Designing a minibinder against Hydrogenibacillus holo-[acyl-carrier-protein] synthase

Target sequence: MIVGVGIDLVDQARLARLLERRPRFIERVLTPAERAALPAEGRRRLEFISGRFAAKEALAKAFGTGIGGRFSFQDISLLPGPGGRPAVRAEGDRLKAALGAPGDVRIHVAISHERSHTVAVAIVERWSSAPRLDIDMG

Starting binder, 84 residues: MSKEEKELKERILVKVIRLLIILFLKIGANAEEIKEFVSSFVEKKFKGMDADEAIEKILKEVEEDDKDDDYEVDVEIDVEEDEQ

Predicted complex (target, then binder):
Amino acid sequence: MIVGVGIDLVDQARLARLLERRPRFIERVLTPAERAALPAEGRRRLEFISGRFAAKEALAKAFGTGIGGRFSFQDISLLPGPGGRPAVRAEGDRLKAALGAPGDVRIHVAISHERSHTVAVAIVERWSSAPRLDIDMG
Amino acid sequence: MSKEEKELKERILVKVIRLLIILFLKIGANAEEIKEFVSSFVEKKFKGMDADEAIEKILKEVEEDDKDDDYEVDVEIDVEEDEQ
């Protein structure tokens, strides 16, 4: 059952300018684990940052809580995974607190880079035997 | 709006549609559920853009070919209250 859907769009040129003005933005958005995987320079570095930023913003919208409340950029890592796809890892227990409801939760995130923009989509799904969005057609 | 801005908006819409379809397929929605949900979402978020043909085309492409610039990740978080 789907609890929420979020999308976010990041202008890569605008992000590049923000990074020049505020170099500590990376420390705010990326977890230590993500920073360990951060490309050193170039377009890959910008896309890495843009992708995680967009994905976390999209996820916050899907939860309906926004960033900065009980859900922060530091509560989740998107790390390189099998086949080059990012794997989502919860950092500590604050993500559970942000959810606030019973049941198992699955988080689905997808990221795509258009030349000038990054698009992220997030879907939050709650596992329950009772259908709420009528997508469980057993 | 300039020609370049309209073209960018259309490319972004196609990307949004593709990502939604990929994720809904992974959670087990059928084609009819996907078309209805994505069409409604696009209408709400991208007013003035009719995307029904694009949705149908992209759904067929994703079902037939598993190419990806896109990523699916699962995080299972146990928030059950009635396990006792």
């Amino acid at each position: 059952m789907i609890v929420g859907v979020g999308i976010d769009l990041v202008d890569q040129a605008r992000l590049a300018r923000l990074l020049e003005r505020r170099p500590r933005f990376i420390e705010r958005v990326l977890t230590p684990a993500e920073r360990a995987a951060l490309p050193a320079e170039g377009r890959r570095r910008l896309e890495f940052i843009s992708g995680r930023f967009a994905a976390k913003e999209a996820l916050a919208k899907a939860f309906g809580t926004g960033i900065g409340g009980r859900f922060s950029f530091q509560d989740i890592s998107l790390l390189p995974g099998p086949g080059g796809r990012p794997a989502v890892r919860a950092e500590g227990d604050r993500l559970k607190a942000a959810l606030g409801a019973p049941g198992d939760v699955r988080i689905h995130v997808a990221i795509s880079h258009e030349r000038s923009h990054t698009v992220a989509v997030a879907i939050v799904e709650r596992w329950s035997s009772a259908p709420r969005l009528d997508i469980d057609m057993g | 709006m300039s020609k370049e801005e309209k073209e960018l908006k259309e490319r972004i819409l196609v990307k949004v549609i593709r990502l939604l379809i990929i994720l809904f397929l992974k959670i087990g929605a059928n084609a009819e559920e996907i078309k209805e949900f994505v069409s409604s979402f696009v209408e709400k978020k991208f007013k003035g853009m009719d995307a029904d043909e694009a949705i149908e085309k992209i759904l067929k492409e994703v079902e037939e070919d598993d190419k990806d610039d896109d990523y699916e990740v699962d995080v299972e978080i146990d928030v059950e209250e009635d396990e006792q």

The site is mostly beta strand. The binder's first helix lies across target A110, V119, V121 and I123, and its second covers target V5 and I7. A later binder strand and loop run past target P86, V88 and V109. Every structure and binding effect described here is computed, not measured. Each candidate is made from the running best and compared with it, and its changes carry forward only if it takes over.

L23K+Y71R+E80G is predicted to be strongly deleterious. Binder L23 originally sits among target H108, V109, A110, V121 and I123, while binder Y71 meets target P86 and binder E80 meets target G103. The candidate cannot be placed reliably, but a charge in that largely nonpolar patch at position 23 is a plausible cause.

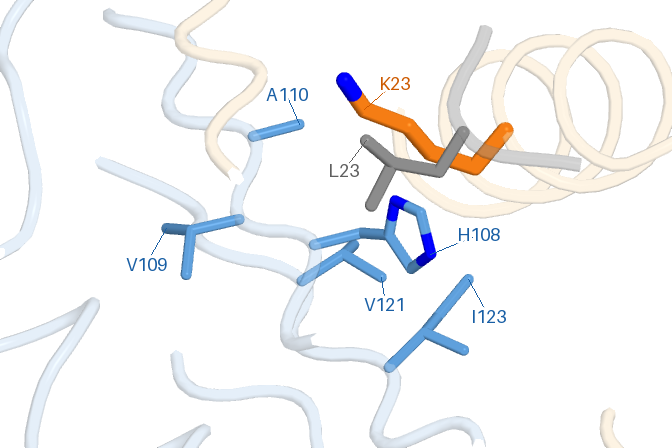
L23K beside target H108, V109, A110, V121 and I123, with the old side chain gray, the new one orange and target residues blue. The close-ups each come from a single predicted structure, whose polar contacts are dashed; the text follows the consensus of the predictions, so the two can differ.

With L20R+L23E+F24V+D69E, the modelled interaction gets much weaker. Again no dependable pose emerges. Both leucines touching target V121 become charged, and the phenylalanine against target I2 and I123 shrinks; binder D69 has no stable contact to lose. This helix face probably needs to stay hydrophobic, though no single change is isolated.

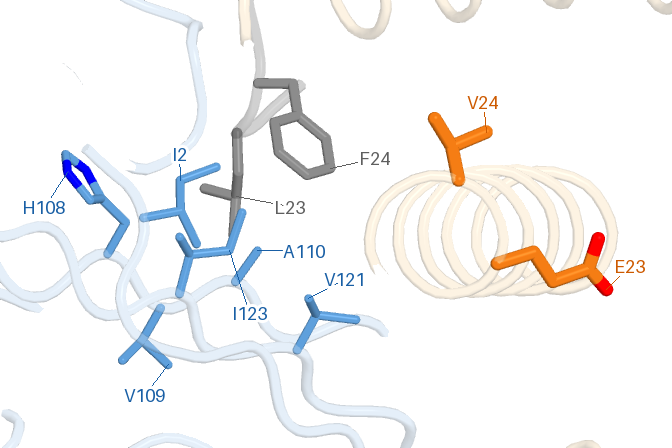
L23E+F24V laid onto the earlier pose, with target I2, H108, A110, V121 and I123.

E33K+F41M+D78A is predicted to be neutral. Methionine keeps phenylalanine's contacts with target V5 and I7, suggesting that a ring is optional there. Alanine removes a negative charge near target D104 without evident net gain, and binder position 33 stays off the interface.

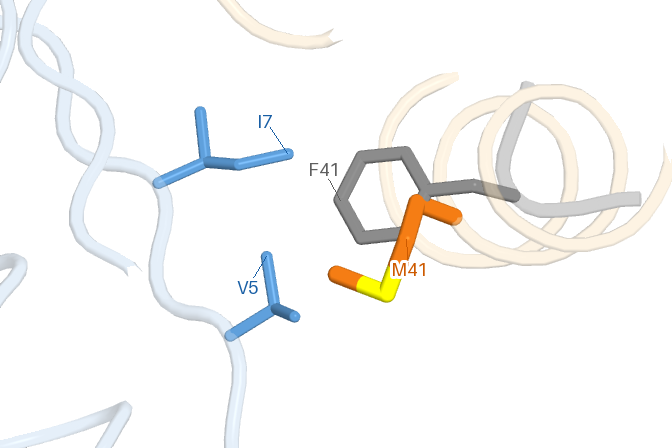
F41M against target V5 and I7.

K26N+E33I+I77K is expected to leave affinity about the same. Binder N26 removes a positive charge near target R85, but binder K77 gives up isoleucine's contacts with target L95 and I107, and the pose moves. Relieved repulsion and lost packing may cancel.

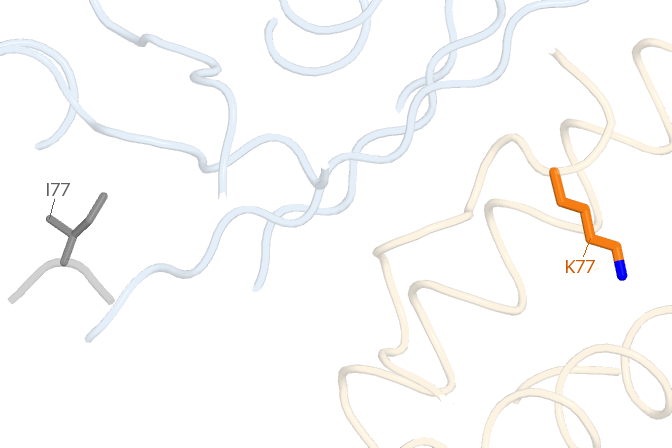
I77K, with the old binder laid onto the new pose.

K15S+Y71I+V79P is expected to enhance affinity. Binder position 15 trades a hydrogen bond to target S112 for one to target E114 and also touches target V119. Binder I71 keeps contact with target P86 and adds target I111, a good match for an aliphatic side chain. These gains may outweigh the losses, which include binder position 79 leaving target K96 and L99, and binder R11 losing its salt bridge to target E114. This becomes the running best.

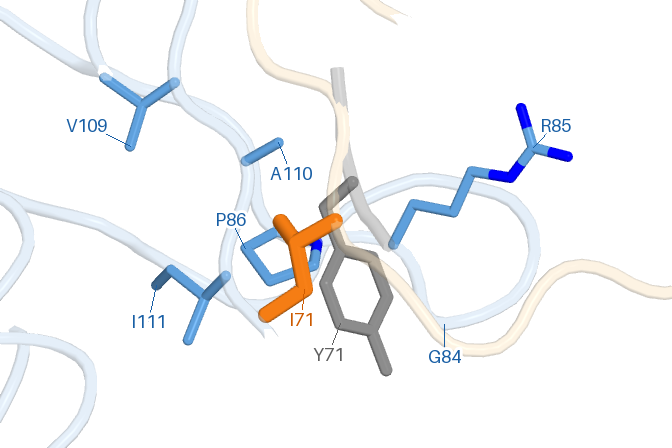
Y71I near target R85, P86, V109 and I111.

For E4K+V73E+D74I, the prediction is neutral. Binder position 73 leaves target A87 and V88, and none of the new residues holds a lasting contact. In the shifted pose, binder V75 gains a backbone hydrogen bond with target V109, perhaps compensating.

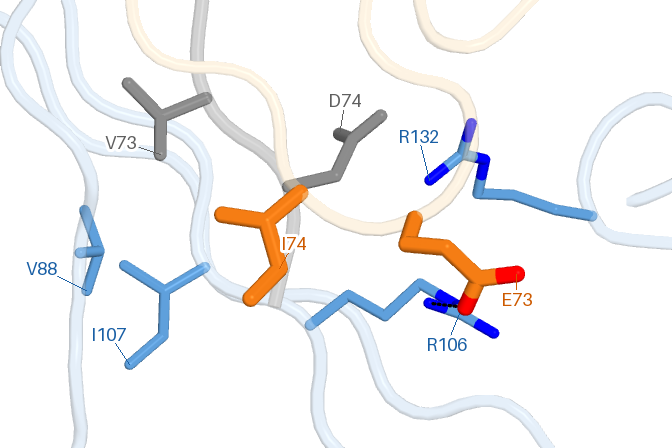
V73E+D74I near target V88, R106 and I107, with the old binder laid onto the new pose.

The modelled interaction gets weaker with L19Q+N30T+V73E. Binder L19 contacts target A110, I111, S112, V119 and V121; glutamine loses target I111 and V119 as the pose shifts. Binder T30 and E73 make no stable contacts. Since V73E also appears in a neutral candidate, the polar amide on a mostly nonpolar surface is the likelier cause.

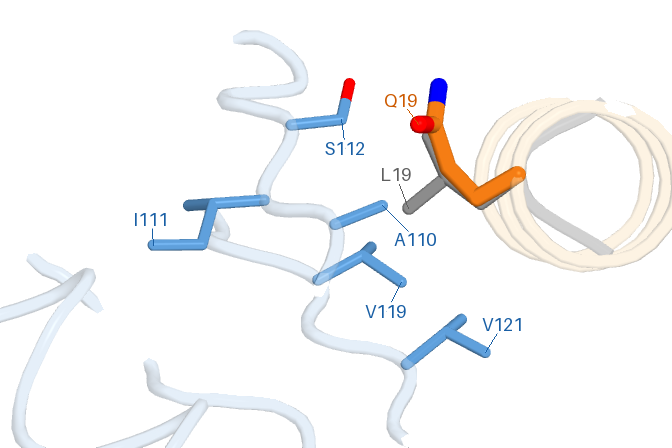
L19Q among target A110, I111, S112, V119 and V121.

I12L+I27M+E72D+D74I is predicted to be beneficial. The pose shifts, and binder I74 nestles among target L78, P86, A87, V88 and V109, whereas aspartate only grazed the target. Binder D72, I74 and E76 now form backbone hydrogen bonds with target I111, V109 and I107 respectively, as neighbouring strands do. Binder M27 adds target I2 and I123 to its position's contacts, and binder position 12 moves from target L9 to H117. D74I made no such contacts alongside E4K+V73E, so its effect seems to depend on context. All four changes enter the running best.

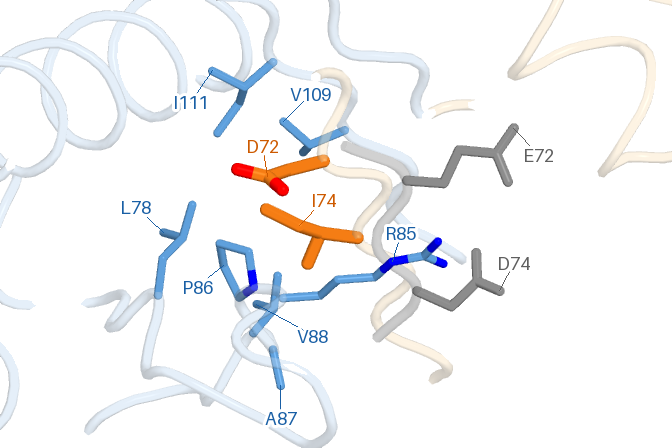
D74I+E72D with target L78, P86, V88, V109 and I111, the old binder laid onto the new pose.

K45L+V73L+E76F is expected to reduce affinity sharply. In the running best, binder K45 touches target I7, binder V73 is peripheral, and binder E76 rests against target V88 while pairing with target I107. The candidate has no trustworthy pose, so contacts cannot explain the loss.

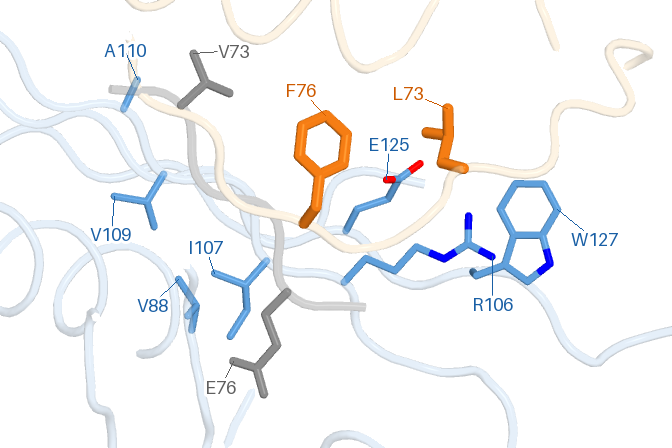
E76F+V73L near target V88, R106, I107 and V109.

L12V+F41K+I74V+E76R makes the modelled interaction much weaker. Binder R76 loses the backbone bond to target I107 and brings a positive charge near target R106. Binder K41 hydrogen-bonds to the backbone of target V5, but sets a charge on a hydrophobic patch. The shorter binder V74 no longer reaches target L78, and binder V12 swaps target H117 for L9. Any of these could contribute.

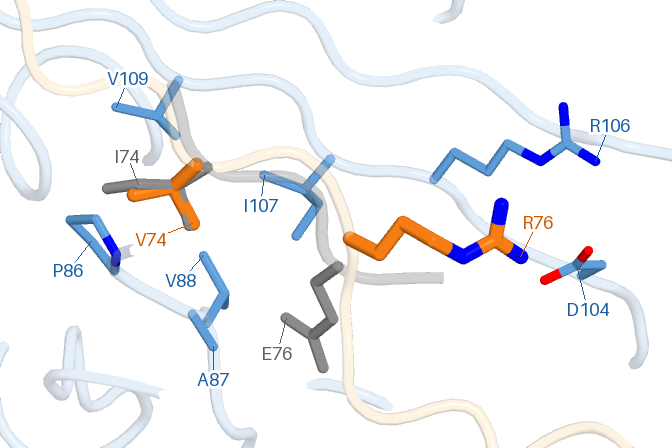
I74V+E76R near target P86, V88, R106, I107 and V109.

Little change in affinity is expected from A29Y+D70H+V73E. Binder Y29 newly reaches target I2 and R132, binder H70 makes a backbone hydrogen bond to target S112, and binder position 73 remains marginal. Extra contacts from loops need not improve a design.

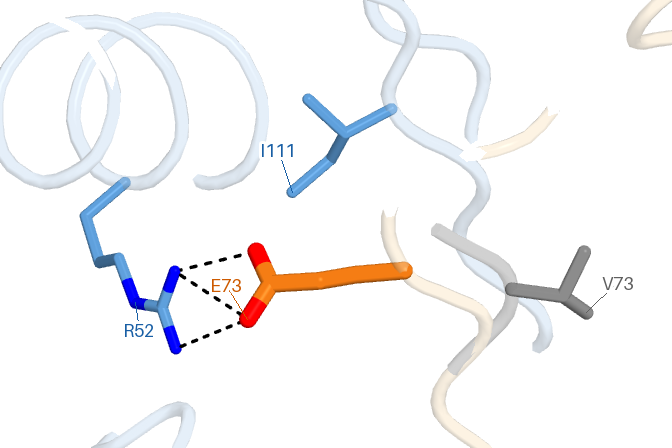
V73E with target R52 and I111, the old binder laid onto the new pose.

L12I+M27L+I74D is predicted to be highly deleterious. Binder I12 and L27 keep most of their positions' contacts, but binder D74 all but leaves the hydrophobic patch around target P86 and V88. The pose shifts, and the backbone bonds to target I107, V109 and I111 disappear. The cost of burying a carboxylate probably disfavors the paired strand.

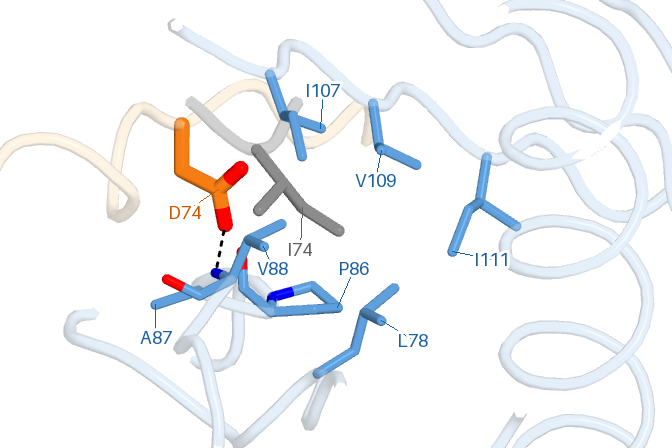
I74D beside target L78, P86, V88, I107, V109 and I111.

With S15Q+F24L+E83N, the modelled interaction gets stronger. The longer binder Q15 hydrogen-bonds to target S112 while still touching target E114 and V119, which suits this partly polar spot. Binder L24 keeps target I123 but loses I2, and binder N83 just brushes target K96. Elsewhere, binder R11 regains its salt bridge to target E114, and binder F41 and K44 reach target M137. Credit cannot be divided, and all three changes join the running best.

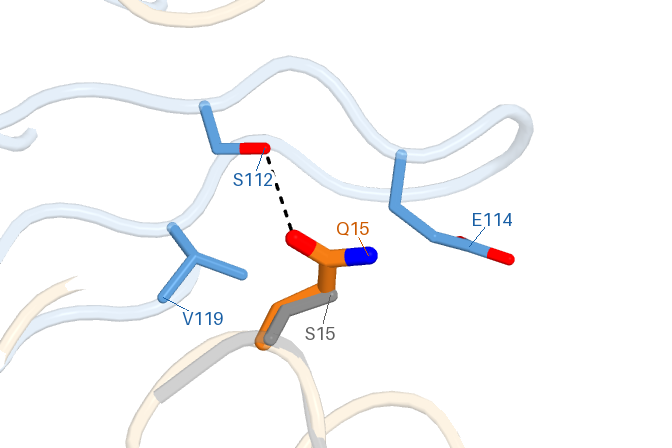
S15Q with target S112, E114 and V119.

R11Y+F41W+F46W+D72N is predicted to be neutral. Binder Y11 replaces the salt bridge to target E114 with a hydrogen bond, and both tryptophans lie against target I7. Backbone bonds to target I111 and I107 are lost from binder positions 72 and 76, so added nonpolar contact may be offsetting poorer pairing.

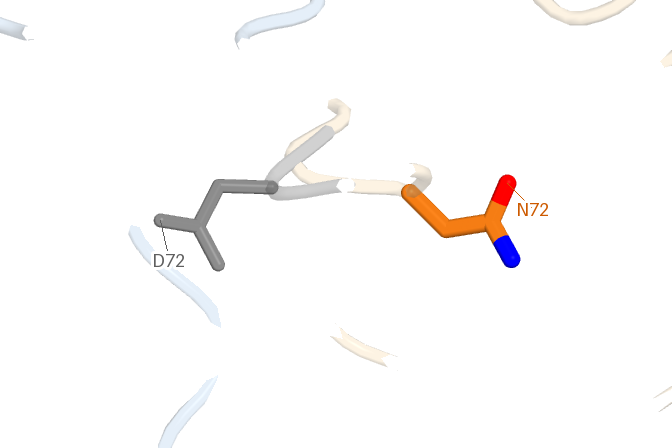
D72N, with the old binder laid onto the new pose.

M27V+F37Y+I71H+I74F is expected to reduce affinity. Binder F74 only skims the patch isoleucine filled and loses the backbone bond to target V109, suggesting that the ring fits poorly. Binder V27 also loses target I123, binder Y37 exchanges target I2, I135 and M137 for L133, and binder H71 makes no lasting contact, so the cause may be shared.

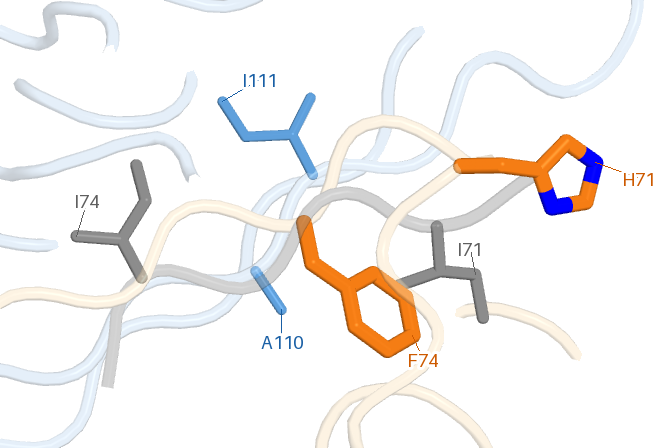
I74F+I71H near target A110 and I111, with the old binder laid onto the new pose.

The modelled interaction becomes far weaker with L19Y+I71M+D72F+V75W. Binder Y19 hydrogen-bonds to target S112 but, like glutamine, loses target I111 and V119. Binder F72 keeps its backbone bond, binder M71 stays peripheral, and binder W75 contacts target L78, V88 and V109 while losing a backbone hydrogen bond to target H108. Poor fit of the larger side chains is plausible, though the contacts do not fully explain so large a drop.

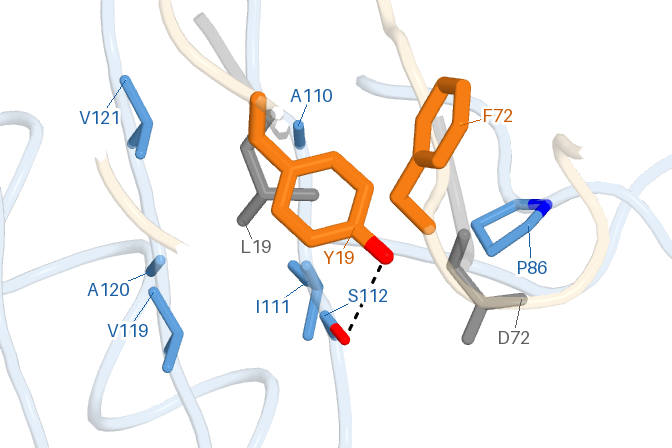
L19Y+D72F among target P86, A110, I111, S112, V119 and V121.

The best design overall comes from S15Q+F24L+E83N. Relative to the start it carries I12L+K15Q+F24L+I27M+Y71I+E72D+D74I+V79P+E83N, and its modelled interaction is much stronger, with a confidently predicted interface.

Final sequence: MSKEEKELKERLLVQVIRLLIILLLKMGANAEEIKEFVSSFVEKKFKGMDADEAIEKILKEVEEDDKDDDIDVIVEIDPEEDNQ

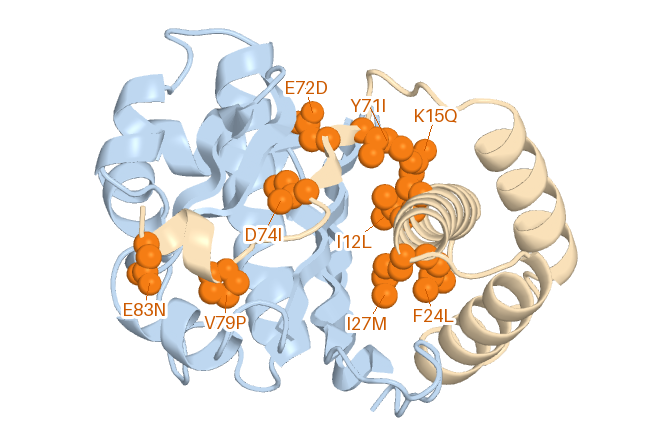
The final complex, with the target pale blue, the binder pale orange and side chains that differ from the start as orange spheres.

The predictions favor a hydrophobic helix face, here binder L19, L20, L23, L24 and M27, over the surface around target A110, V121 and I123. Beside it they favor polar partners for target S112 and E114, such as binder Q15 and R11. Binder F37 and F41 cover the patch around target V5, and methionine or tryptophan appears tolerated at binder position 41. Along the strand, the favored arrangement has isoleucine at binder position 74, backbone pairing with target I107, V109 and I111, and binder E76 forming a salt bridge with target R106.

Although each was tried only alongside other changes, the predictions argue against charges at binder positions 20, 23 and 41, glutamine or tyrosine at 19, aspartate, valine or phenylalanine at 74, and arginine or phenylalanine at 76.